The target is cytochrome c oxidase assembly factor 5 from Galdieria.

Target sequence: MGKSCKGLFDELVRCLSNSDCVKNHPDRKTALKDCAKSNGSDVSDYCKGVRDSYYKCRRAAFDMRKRISGVPGY

Starting antibody Fv, numbered sequentially along each chain: VH: EVQLVESGGGLVQPGGSLRLSCAASGFTFSLALIHWVRQAPGKGLEWVAYIFKPIDLTSYADSVKGRFTISADTSKNTAYLQMNSLRAEDTAVYYCARSEPGISDDDSLDFYLDLDYWGQGTLVTVSS VL: DIQMTQSPSSLSASVGDRVTITCRASQSISNKLAWYQQKPGKAPKLLIYSNSNLASGVPSRFSGSRSGTDFTLTISSLQPEDFATYYCQQNYSDEWTFGQGTKVEIK

Structure prediction before any mutation:
């Protein structure tokens, strides 16, 4: 995880930790992992937006590294 | 800069109690796991407990379950280890250390990451 | 819990030697293994995380590798500052465990 995406990751952990999904999850050890994948109403629309922004940020960082390392004439 | 400072160690009799503190700075305390790891004189490292406060997740080594309690006060950026019913084998330097949630290779969140920052340790001696 | 069996418990070596330390997990732990260095009177220092990744500031003479449940720390050319005790640690399960340590001493 790069520094450019860290703020989004931290907010994702924060909003998931406060979600109904995590609060009602039967196994606290897997709660964040499972709830990060939820598309239900037990995770807020705000938190789903943060998740989408984080994954977009991470994908952009990966794409930049790929272009720098592998594209002739770039 | 990340800092962890332990305090509260000392000499205590068997059966006694002691509370250790770990004051943290330089990172978002509420988003980290705080661990206690101990090392008996001349011996290796033994993991003791961790806490992840946002979901009140705690875990303990079998050797301390029922006797030790880890807790945290996020307003003070401080974790605590309450040690009760102390025994001679609990004599050790107690370190606090940090880990953070991360993303595993399968794009899932994961707590089980390395201990990247450690405090200096505080000595607990349990002796009659 | 997951037991980590580290070998040898100690070794003697000269500056410039290639040193290997092994750690065996009692079950599969994927790549969830870290290596730590500890000098006398100091806290442990993270060397390698996730089996093979060097922590920040760690010299390239350190490397980690894996074959199944057997993990190896290699120091390609031992330096005077590398005389220390080394620990492996699994972070696969929720009860973290360390190997018993390997003391590397000057011959």
């Amino acid at each position: 995880m790069g520094k450019s995406c860290k703020g989004l990751f931290d907010e994702l952990v924060r909003c998931l930790s406060n979600s109904d999904c995590v609060k009602n999850h039967p196994d606290r050890k897997t709660a964040l992992k499972d709830c990060a994948k939820s598309n239900g109403s037990d995770v807020s629309d705000y938190c789903k937006g943060v998740r989408d922004s984080y994954y977009k940020c991470r994908r952009a960082a990966f794409d930049m590294r790929k272009r720098i390392s592998g594209v002739p004439g770039y | 800069e990340v800092q962890l400072v332990e305090s509260g160690g000392g000499l205590v009799q068997p059966g006694g109690s002691l509370r250790l503190s770990c004051a943290a700075s330089g990172f978002t305390f509420s988003l980290a796991l705080i661990h206690w790891v101990r090392q008996a004189p001349g011996k290796g490292l033994e993991w003791v407990a961790y806490i992840f406060k946002p979901i009140d997740l705690t875990s303990y080594a079998d050797s301390v379950k029922g006797r030790f309690t880890i807790s945290a006060d996020t307003s003070k950026n401080t974790a605590y280890l309450q040690m009760n019913s102390l025994r001679a084998e609990d004599t050790a330097v107690y370190y606090c250390a940090r880990s953070e949630p991360g993303i595993s290779d399968d794009d899932s969140l994961d707590f089980y990451l390395d201990l990247d920052y450690w405090g200096q340790g505080t000595l607990v001696t349990v002796s009659s | 819990d997951i037991q980590m069996t580290q070998s040898p418990s100690s070794l003697s070596a000269s500056v410039g030697d290639r040193v290997t330390i092994t750690c065996r997990a009692s079950q599969s732990i994927s790549n969830k293994l870290a290596w730590y260095q500890q000098k006398p009177g100091k806290a442990p220092k993270l060397l390698i995380y996730s089996n093979s990744n060097l922590a920040s500031g760690v010299p390239s003479r350190f490397s980690g590798s894996r074959s199944g449940t057997d993990f190896t720390l290699t120091i390609s050319s031992l330096q005077p500052e590398d005389f220390a005790t080394y620990y492996c640690q699994q972070n696969y399960s929720d009860e973290w465990t360390f190997g018993q340590g390997t003391k590397v001493e000057i011959k």

All structures and binding effects here come from computation rather than measurement.

## Mutant 1

Q: Heavy Leu31 packs against target Asp10, Val13 and Arg14, and heavy Ser108 against target Lys33. What does Leu31Lys + Ser108Gln do?

A: The pair is expected to hurt, and no reliable pose emerges. Lysine may sit poorly beside Val13 and the positive Arg14, but either change could be responsible.

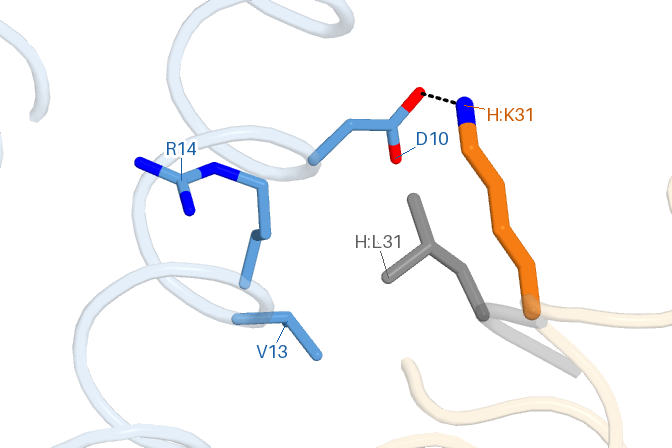
Heavy Leu31Lys by target Asp10, Val13 and Arg14, with the old side chain gray, the new one orange and target residues blue. Throughout, dashed lines are the polar contacts of just the one model drawn; some don't hold up in repeat predictions, and the text doesn't count them.

## Mutant 2

Q: Heavy Phe52, in CDR-H2, rests on target Leu32. How does Phe52Asp fare?

A: It ranks worse, and its placement is uncertain. A small, charged side chain probably cannot replace a ring against this hydrophobic residue.

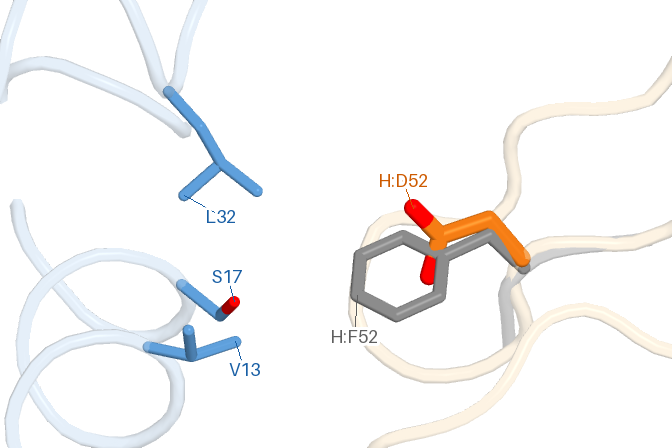
Heavy Phe52Asp, overlaid on the incumbent's pose, by target Val13, Ser17 and Leu32.

## Mutant 3

Q: Heavy Leu109, in CDR-H3, contacts target Phe9, Leu32 and Ala36. What follows from Leu109Ile?

A: The modelled interface improves, making this the incumbent. Isoleucine keeps the same partners, and heavy Asp56 gains a backbone hydrogen bond to target Arg28. Branching nearer the backbone may suit this hydrophobic patch better.

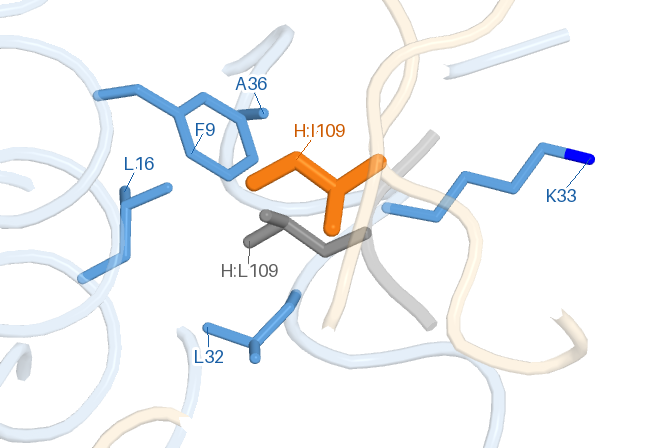
Heavy Leu109Ile among target Phe9, Leu16, Leu32, Lys33 and Ala36.

## Mutant 4

Q: Heavy Phe52 lies on target Leu32, while heavy Asp107 has a backbone hydrogen bond to target Tyr55 and a salt bridge to Arg58. What about Phe52Val + Asp107Tyr?

A: This is expected to be a far weaker binder, with no dependable pose. Both a ring and a charge pair are removed, so the cause is ambiguous.

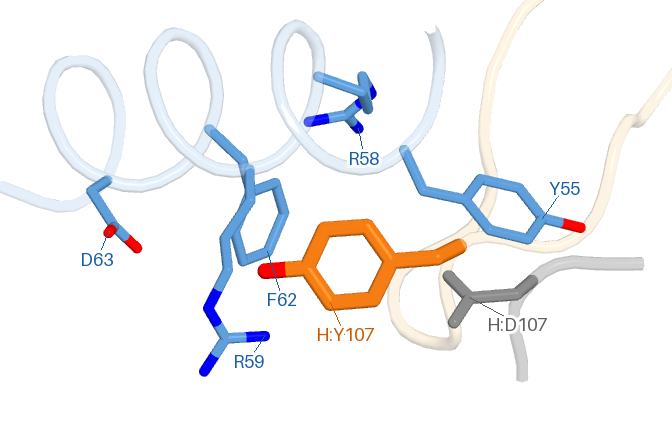
Heavy Asp107Tyr by target Tyr55, Arg58, Arg59, Phe62 and Asp63.

## Mutant 5

Q: Heavy Glu100 only grazes target Lys6 in the incumbent. Does Glu100Arg matter?

A: It ranks about the same, so the incumbent stays. Arginine puts a positive charge near Lys6 at no evident cost, suggesting that this contact contributes little.

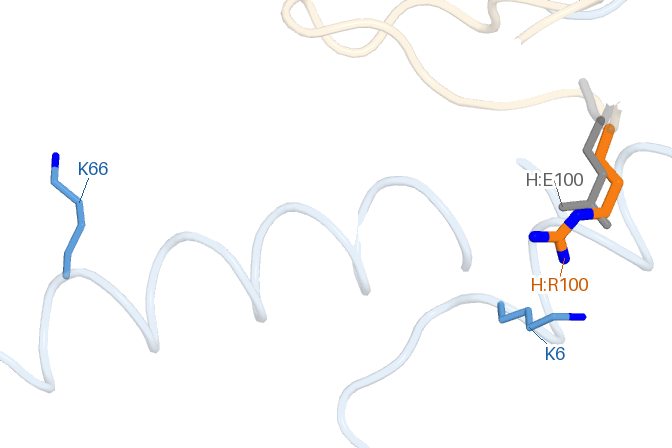
Heavy Glu100Arg near target Lys6 and Lys66.

## Mutant 6

Q: What happens when heavy Phe52, against target Leu32, undergoes Phe52Leu?

A: The mutant is predicted to bind much more weakly and cannot be placed with confidence. Hydrophobicity alone seems insufficient here; the ring's size and flat shape probably count.

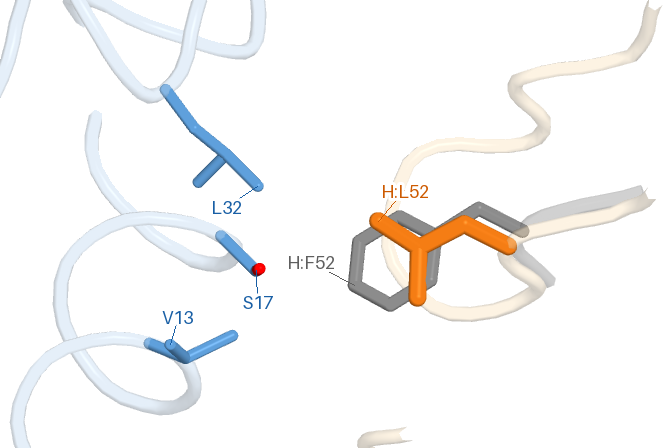
Heavy Phe52Leu by target Val13, Ser17 and Leu32.

## Mutant 7

Q: Heavy Ser108 touches target Lys33, and heavy Phe111 packs against target Leu32. How does Ser108Glu + Phe111Ile compare?

A: It ranks far better and becomes the incumbent. Glu108 lies against Lys33 and Lys37, forming a salt bridge with the latter, while Ile111 just brushes target Lys29 and Leu32. The pose shifts, parting heavy Leu31 from target Val13 and heavy Leu57 from target Arg28. An acid beside two lysines plausibly helps, though neither change is tested alone.

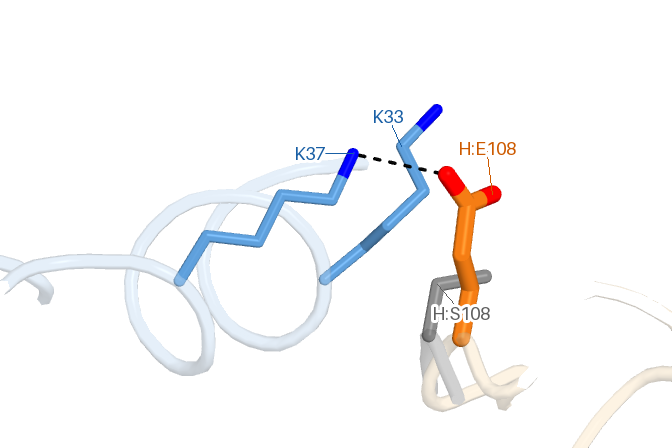
Heavy Ser108Glu beside target Lys33 and Lys37.

## Mutant 8

Q: Heavy Gly102 skims target Phe9, and heavy Glu108 contacts target Lys33 and pairs with Lys37. What does Gly102Leu + Glu108Gln bring?

A: The modelled interface deteriorates sharply. Gln108 offers Lys37 only a hydrogen bond, Leu102 adds no real packing, and heavy Asp107 loses its backbone bond to target Tyr55. Losing the charge, glycine's flexibility or both could explain it.

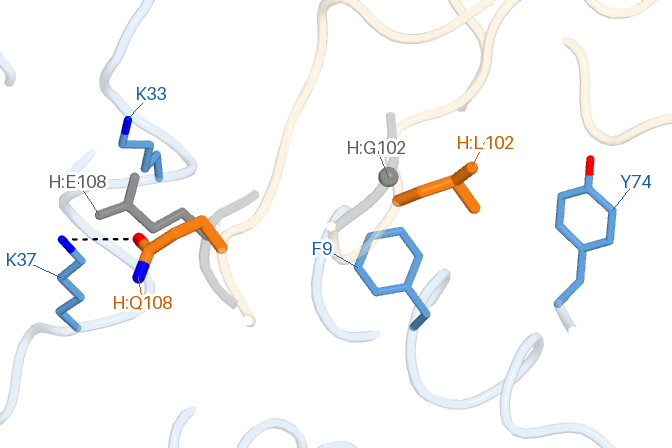
Heavy Gly102Leu + Glu108Gln by target Phe9, Lys33, Lys37 and Tyr74.

## Mutant 9

Q: Heavy Pro101 sits on target Phe9, and heavy Glu108 meets target Lys33 and Lys37. Where does Pro101Ile + Glu108Asn rank?

A: It ranks far worse. Ile101 keeps Phe9 and Asn108 still touches both lysines, but a hydrogen bond replaces the salt bridge. Other contacts rearrange, with heavy Ile109 leaving Phe9. The missing charge is again a suspect, as is the loss of proline's rigidity.

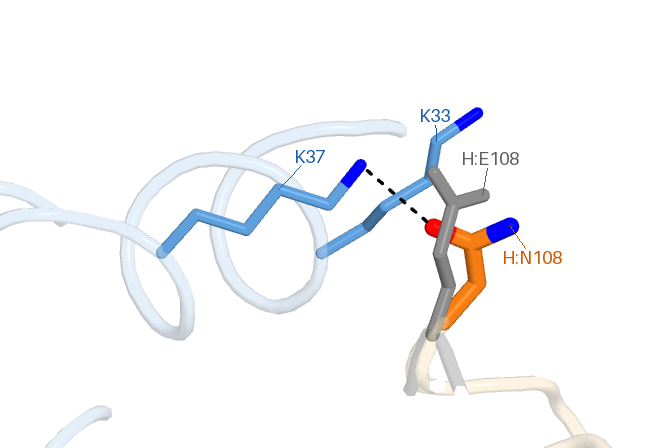
Heavy Glu108Asn beside target Lys33 and Lys37.

## Mutant 10

Q: Heavy Asp107 has packing and a backbone hydrogen bond with target Tyr55, plus a salt bridge to Arg58. What is the effect of Asp107Gly?

A: Predicted binding is essentially unchanged, and the incumbent remains. Glycine scarcely reaches either residue, and heavy Glu108 stops packing on target Lys37. The contacts do not explain this tolerance, but the Arg58 bridge appears dispensable.

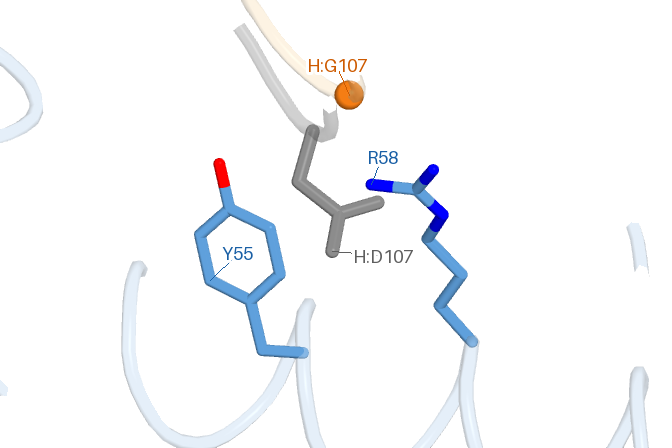
Heavy Asp107Gly by target Tyr55 and Arg58.

## Mutant 11

Q: Heavy Pro54 makes glancing contact with target Ser17, and heavy Ile103 packs against target Phe9, Tyr54 and Arg58. How does Pro54Ala + Ile103Thr do?

A: The pair is expected to help and is carried forward. Ala54 stays marginal, while Thr103 gives up Phe9, keeps Arg58 and hydrogen-bonds to Tyr54. Heavy Ser104 gains a backbone bond to Arg58, and heavy Ile55 and Ile111 settle against target Leu32 and Lys29, respectively. A small hydroxyl side chain may suit these polar neighbours, though Ala54 could also contribute.

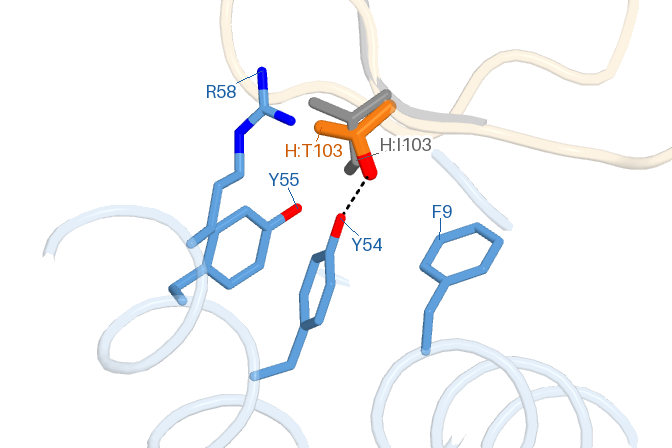
Heavy Ile103Thr among target Phe9, Tyr54, Tyr55 and Arg58.

## Mutant 12

Q: Heavy Leu31 contacts target Asp10, Val13 and Arg14, and heavy Pro101 contacts target Phe9. What comes of Leu31Phe + Pro101Leu?

A: A weaker binder is expected. Leu101 reaches Val13 as well as Phe9, but Phe31 loses Asp10 and heavy Ile55 leaves target Leu32. Two larger side chains converging on Val13 may disturb the fit.

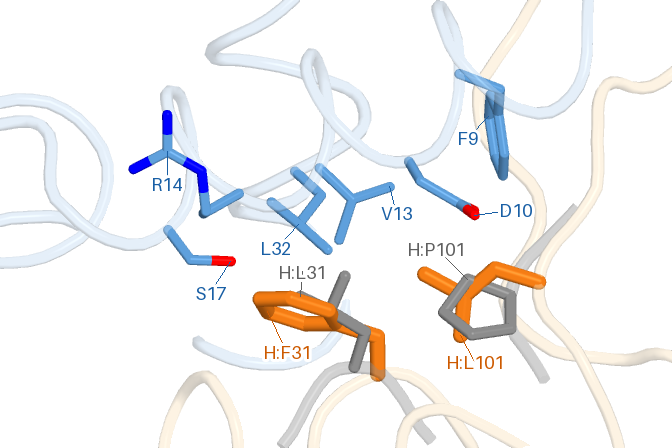
Heavy Leu31Phe + Pro101Leu by target Phe9, Asp10, Val13, Arg14, Ser17 and Leu32.

## Mutant 13

Q: Heavy Ala54 hardly touches target Ser17, while heavy Pro101 rests on target Phe9. How does Ala54Trp + Pro101Ala fare?

A: Much weaker binding is predicted, without a trustworthy pose. Tryptophan may be too bulky, or alanine may leave CDR-H3 less well braced.

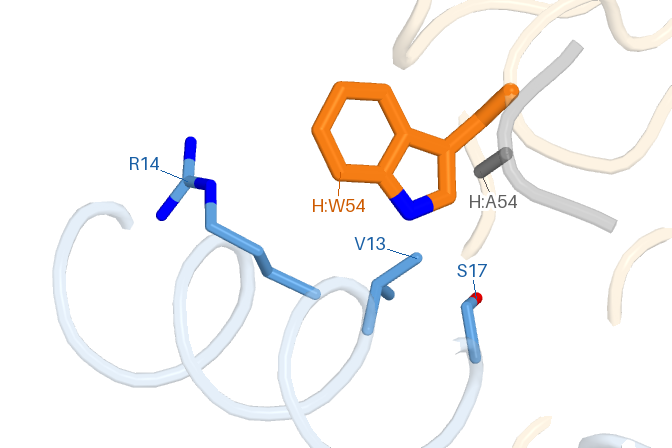
Heavy Ala54Trp by target Val13, Arg14 and Ser17.

## Mutant 14

Q: Heavy Glu100 now forms a salt bridge with target Lys6, and heavy Gly102 skims target Phe9. What does Glu100Gln + Gly102Leu do?

A: The modelled interface deteriorates. Gln100 and Leu102 only brush those partners. Since arginine was tolerated at 100, Leu102 is the likelier cause, although that test used an earlier incumbent with little Lys6 contact.

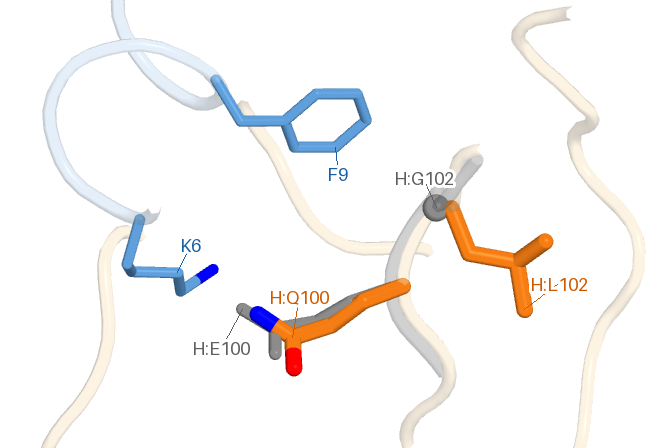
Heavy Glu100Gln + Gly102Leu by target Lys6 and Phe9.

## Mutant 15

Q: Heavy Leu31 lies against target Asp10, Val13 and Arg14, and light Asp94 forms a salt bridge with target Lys29. What about heavy Leu31Glu + light Asp94Gln?

A: The pair is expected to hurt badly, and the pose is uncertain. Glutamate could clash in charge with Asp10, while glutamine cannot keep the salt bridge; their effects are inseparable here.

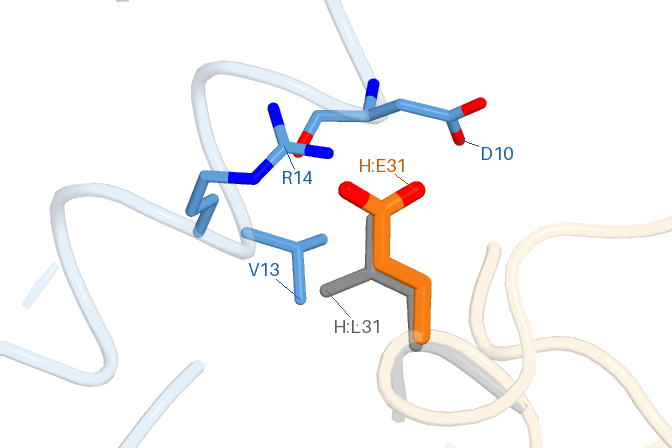
Heavy Leu31Glu, overlaid on the incumbent's pose, by target Asp10, Val13 and Arg14.

## Mutant 16

Q: Heavy Phe52 packs against target Leu32, and heavy Gly102 just reaches target Phe9. How does Phe52Ile + Gly102Lys compare?

A: It ranks far worse, with no convincing placement. This fits a need for the ring at 52, though Lys102 may add to the damage.

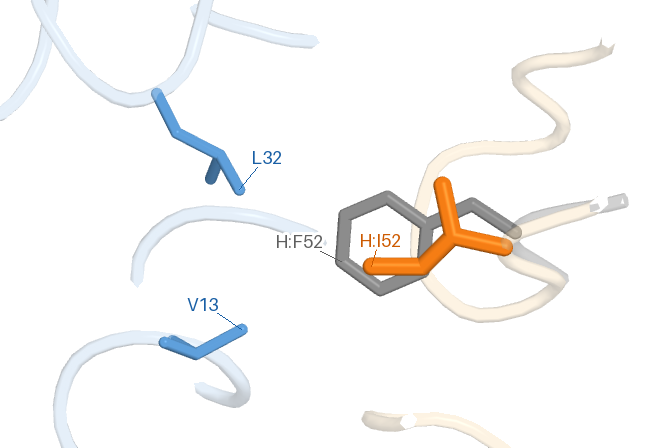
Heavy Phe52Ile, overlaid on the incumbent's pose, by target Val13 and Leu32.

## Mutant 17

Q: Heavy Asp56 has a backbone hydrogen bond to target Arg28, while heavy Thr103 hydrogen-bonds to target Tyr54 and touches Arg58. What follows from Asp56Pro + Thr103Glu?

A: The mutant is predicted to bind far more weakly. Glu103 keeps the Tyr54 bond and gains a salt bridge to Arg58, but heavy Ser104 loses its bond there. Pro56 drops the Arg28 bond, and heavy Ile55 trades target Ser17 and Val22 for Arg28. Proline may distort CDR-H2, though Glu103 could share the blame.

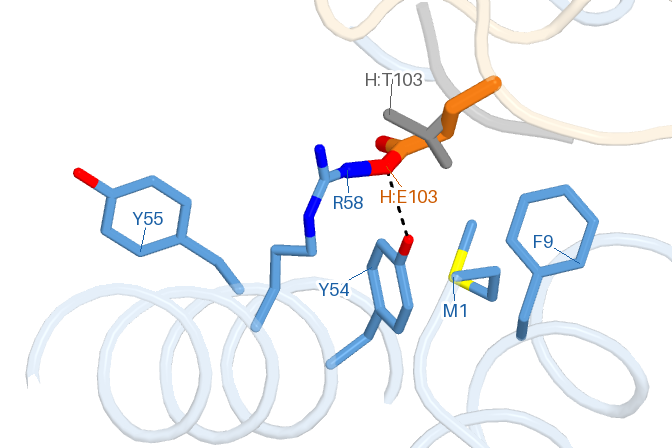
Heavy Thr103Glu among target Met1, Phe9, Tyr54, Tyr55 and Arg58.

## The final design

Mutant 11 is the overall best, carrying heavy Pro54Ala + Ile103Thr + Ser108Glu + Leu109Ile + Phe111Ile. It ranks far better than the start, and its interface is confidently predicted.

Final sequence: VH: EVQLVESGGGLVQPGGSLRLSCAASGFTFSLALIHWVRQAPGKGLEWVAYIFKAIDLTSYADSVKGRFTISADTSKNTAYLQMNSLRAEDTAVYYCARSEPGTSDDDEIDIYLDLDYWGQGTLVTVSS VL: DIQMTQSPSSLSASVGDRVTITCRASQSISNKLAWYQQKPGKAPKLLIYSNSNLASGVPSRFSGSRSGTDFTLTISSLQPEDFATYYCQQNYSDEWTFGQGTKVEIK

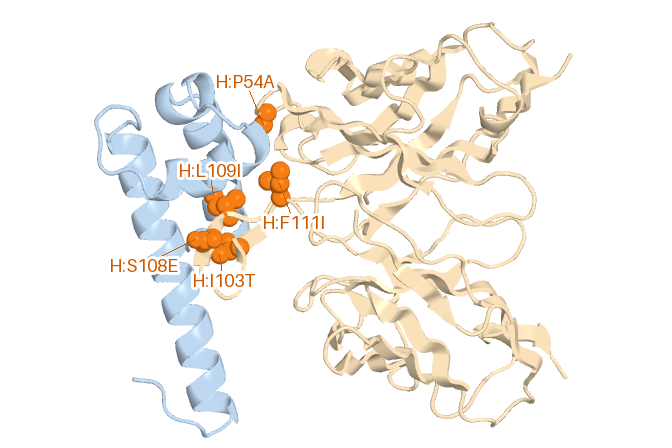
The final complex, with target pale blue, binder pale orange and changed side chains as orange spheres.

## What the target wants

The predictions favor hydrophobic packing on the target's helices around Phe9, Val13, Leu32 and Ala36. Single changes support phenylalanine at heavy 52 and isoleucine at heavy 109. Heavy Leu31 and Pro101 also look worth keeping, though they were changed only in pairs, and the untested heavy Ile55 adds further packing.

Around this patch, paired changes favor heavy Glu108 facing target Lys33 and Lys37, alongside heavy Ile111 near target Lys29, and heavy Thr103 at target Tyr54 and Arg58, alongside heavy Ala54. Light Asp94 supplies another acid at Lys29. Not every charge pair seems necessary: heavy 107 tolerates glycine, and heavy 100 tolerated arginine in an earlier incumbent.

The clearest thing to avoid is losing the ring at heavy 52. Less certainly, the predictions disfavor charge at heavy 31, neutral amides at 108, bulk at 54 or 102, and proline at 56. A new salt bridge alone does not guarantee a better design.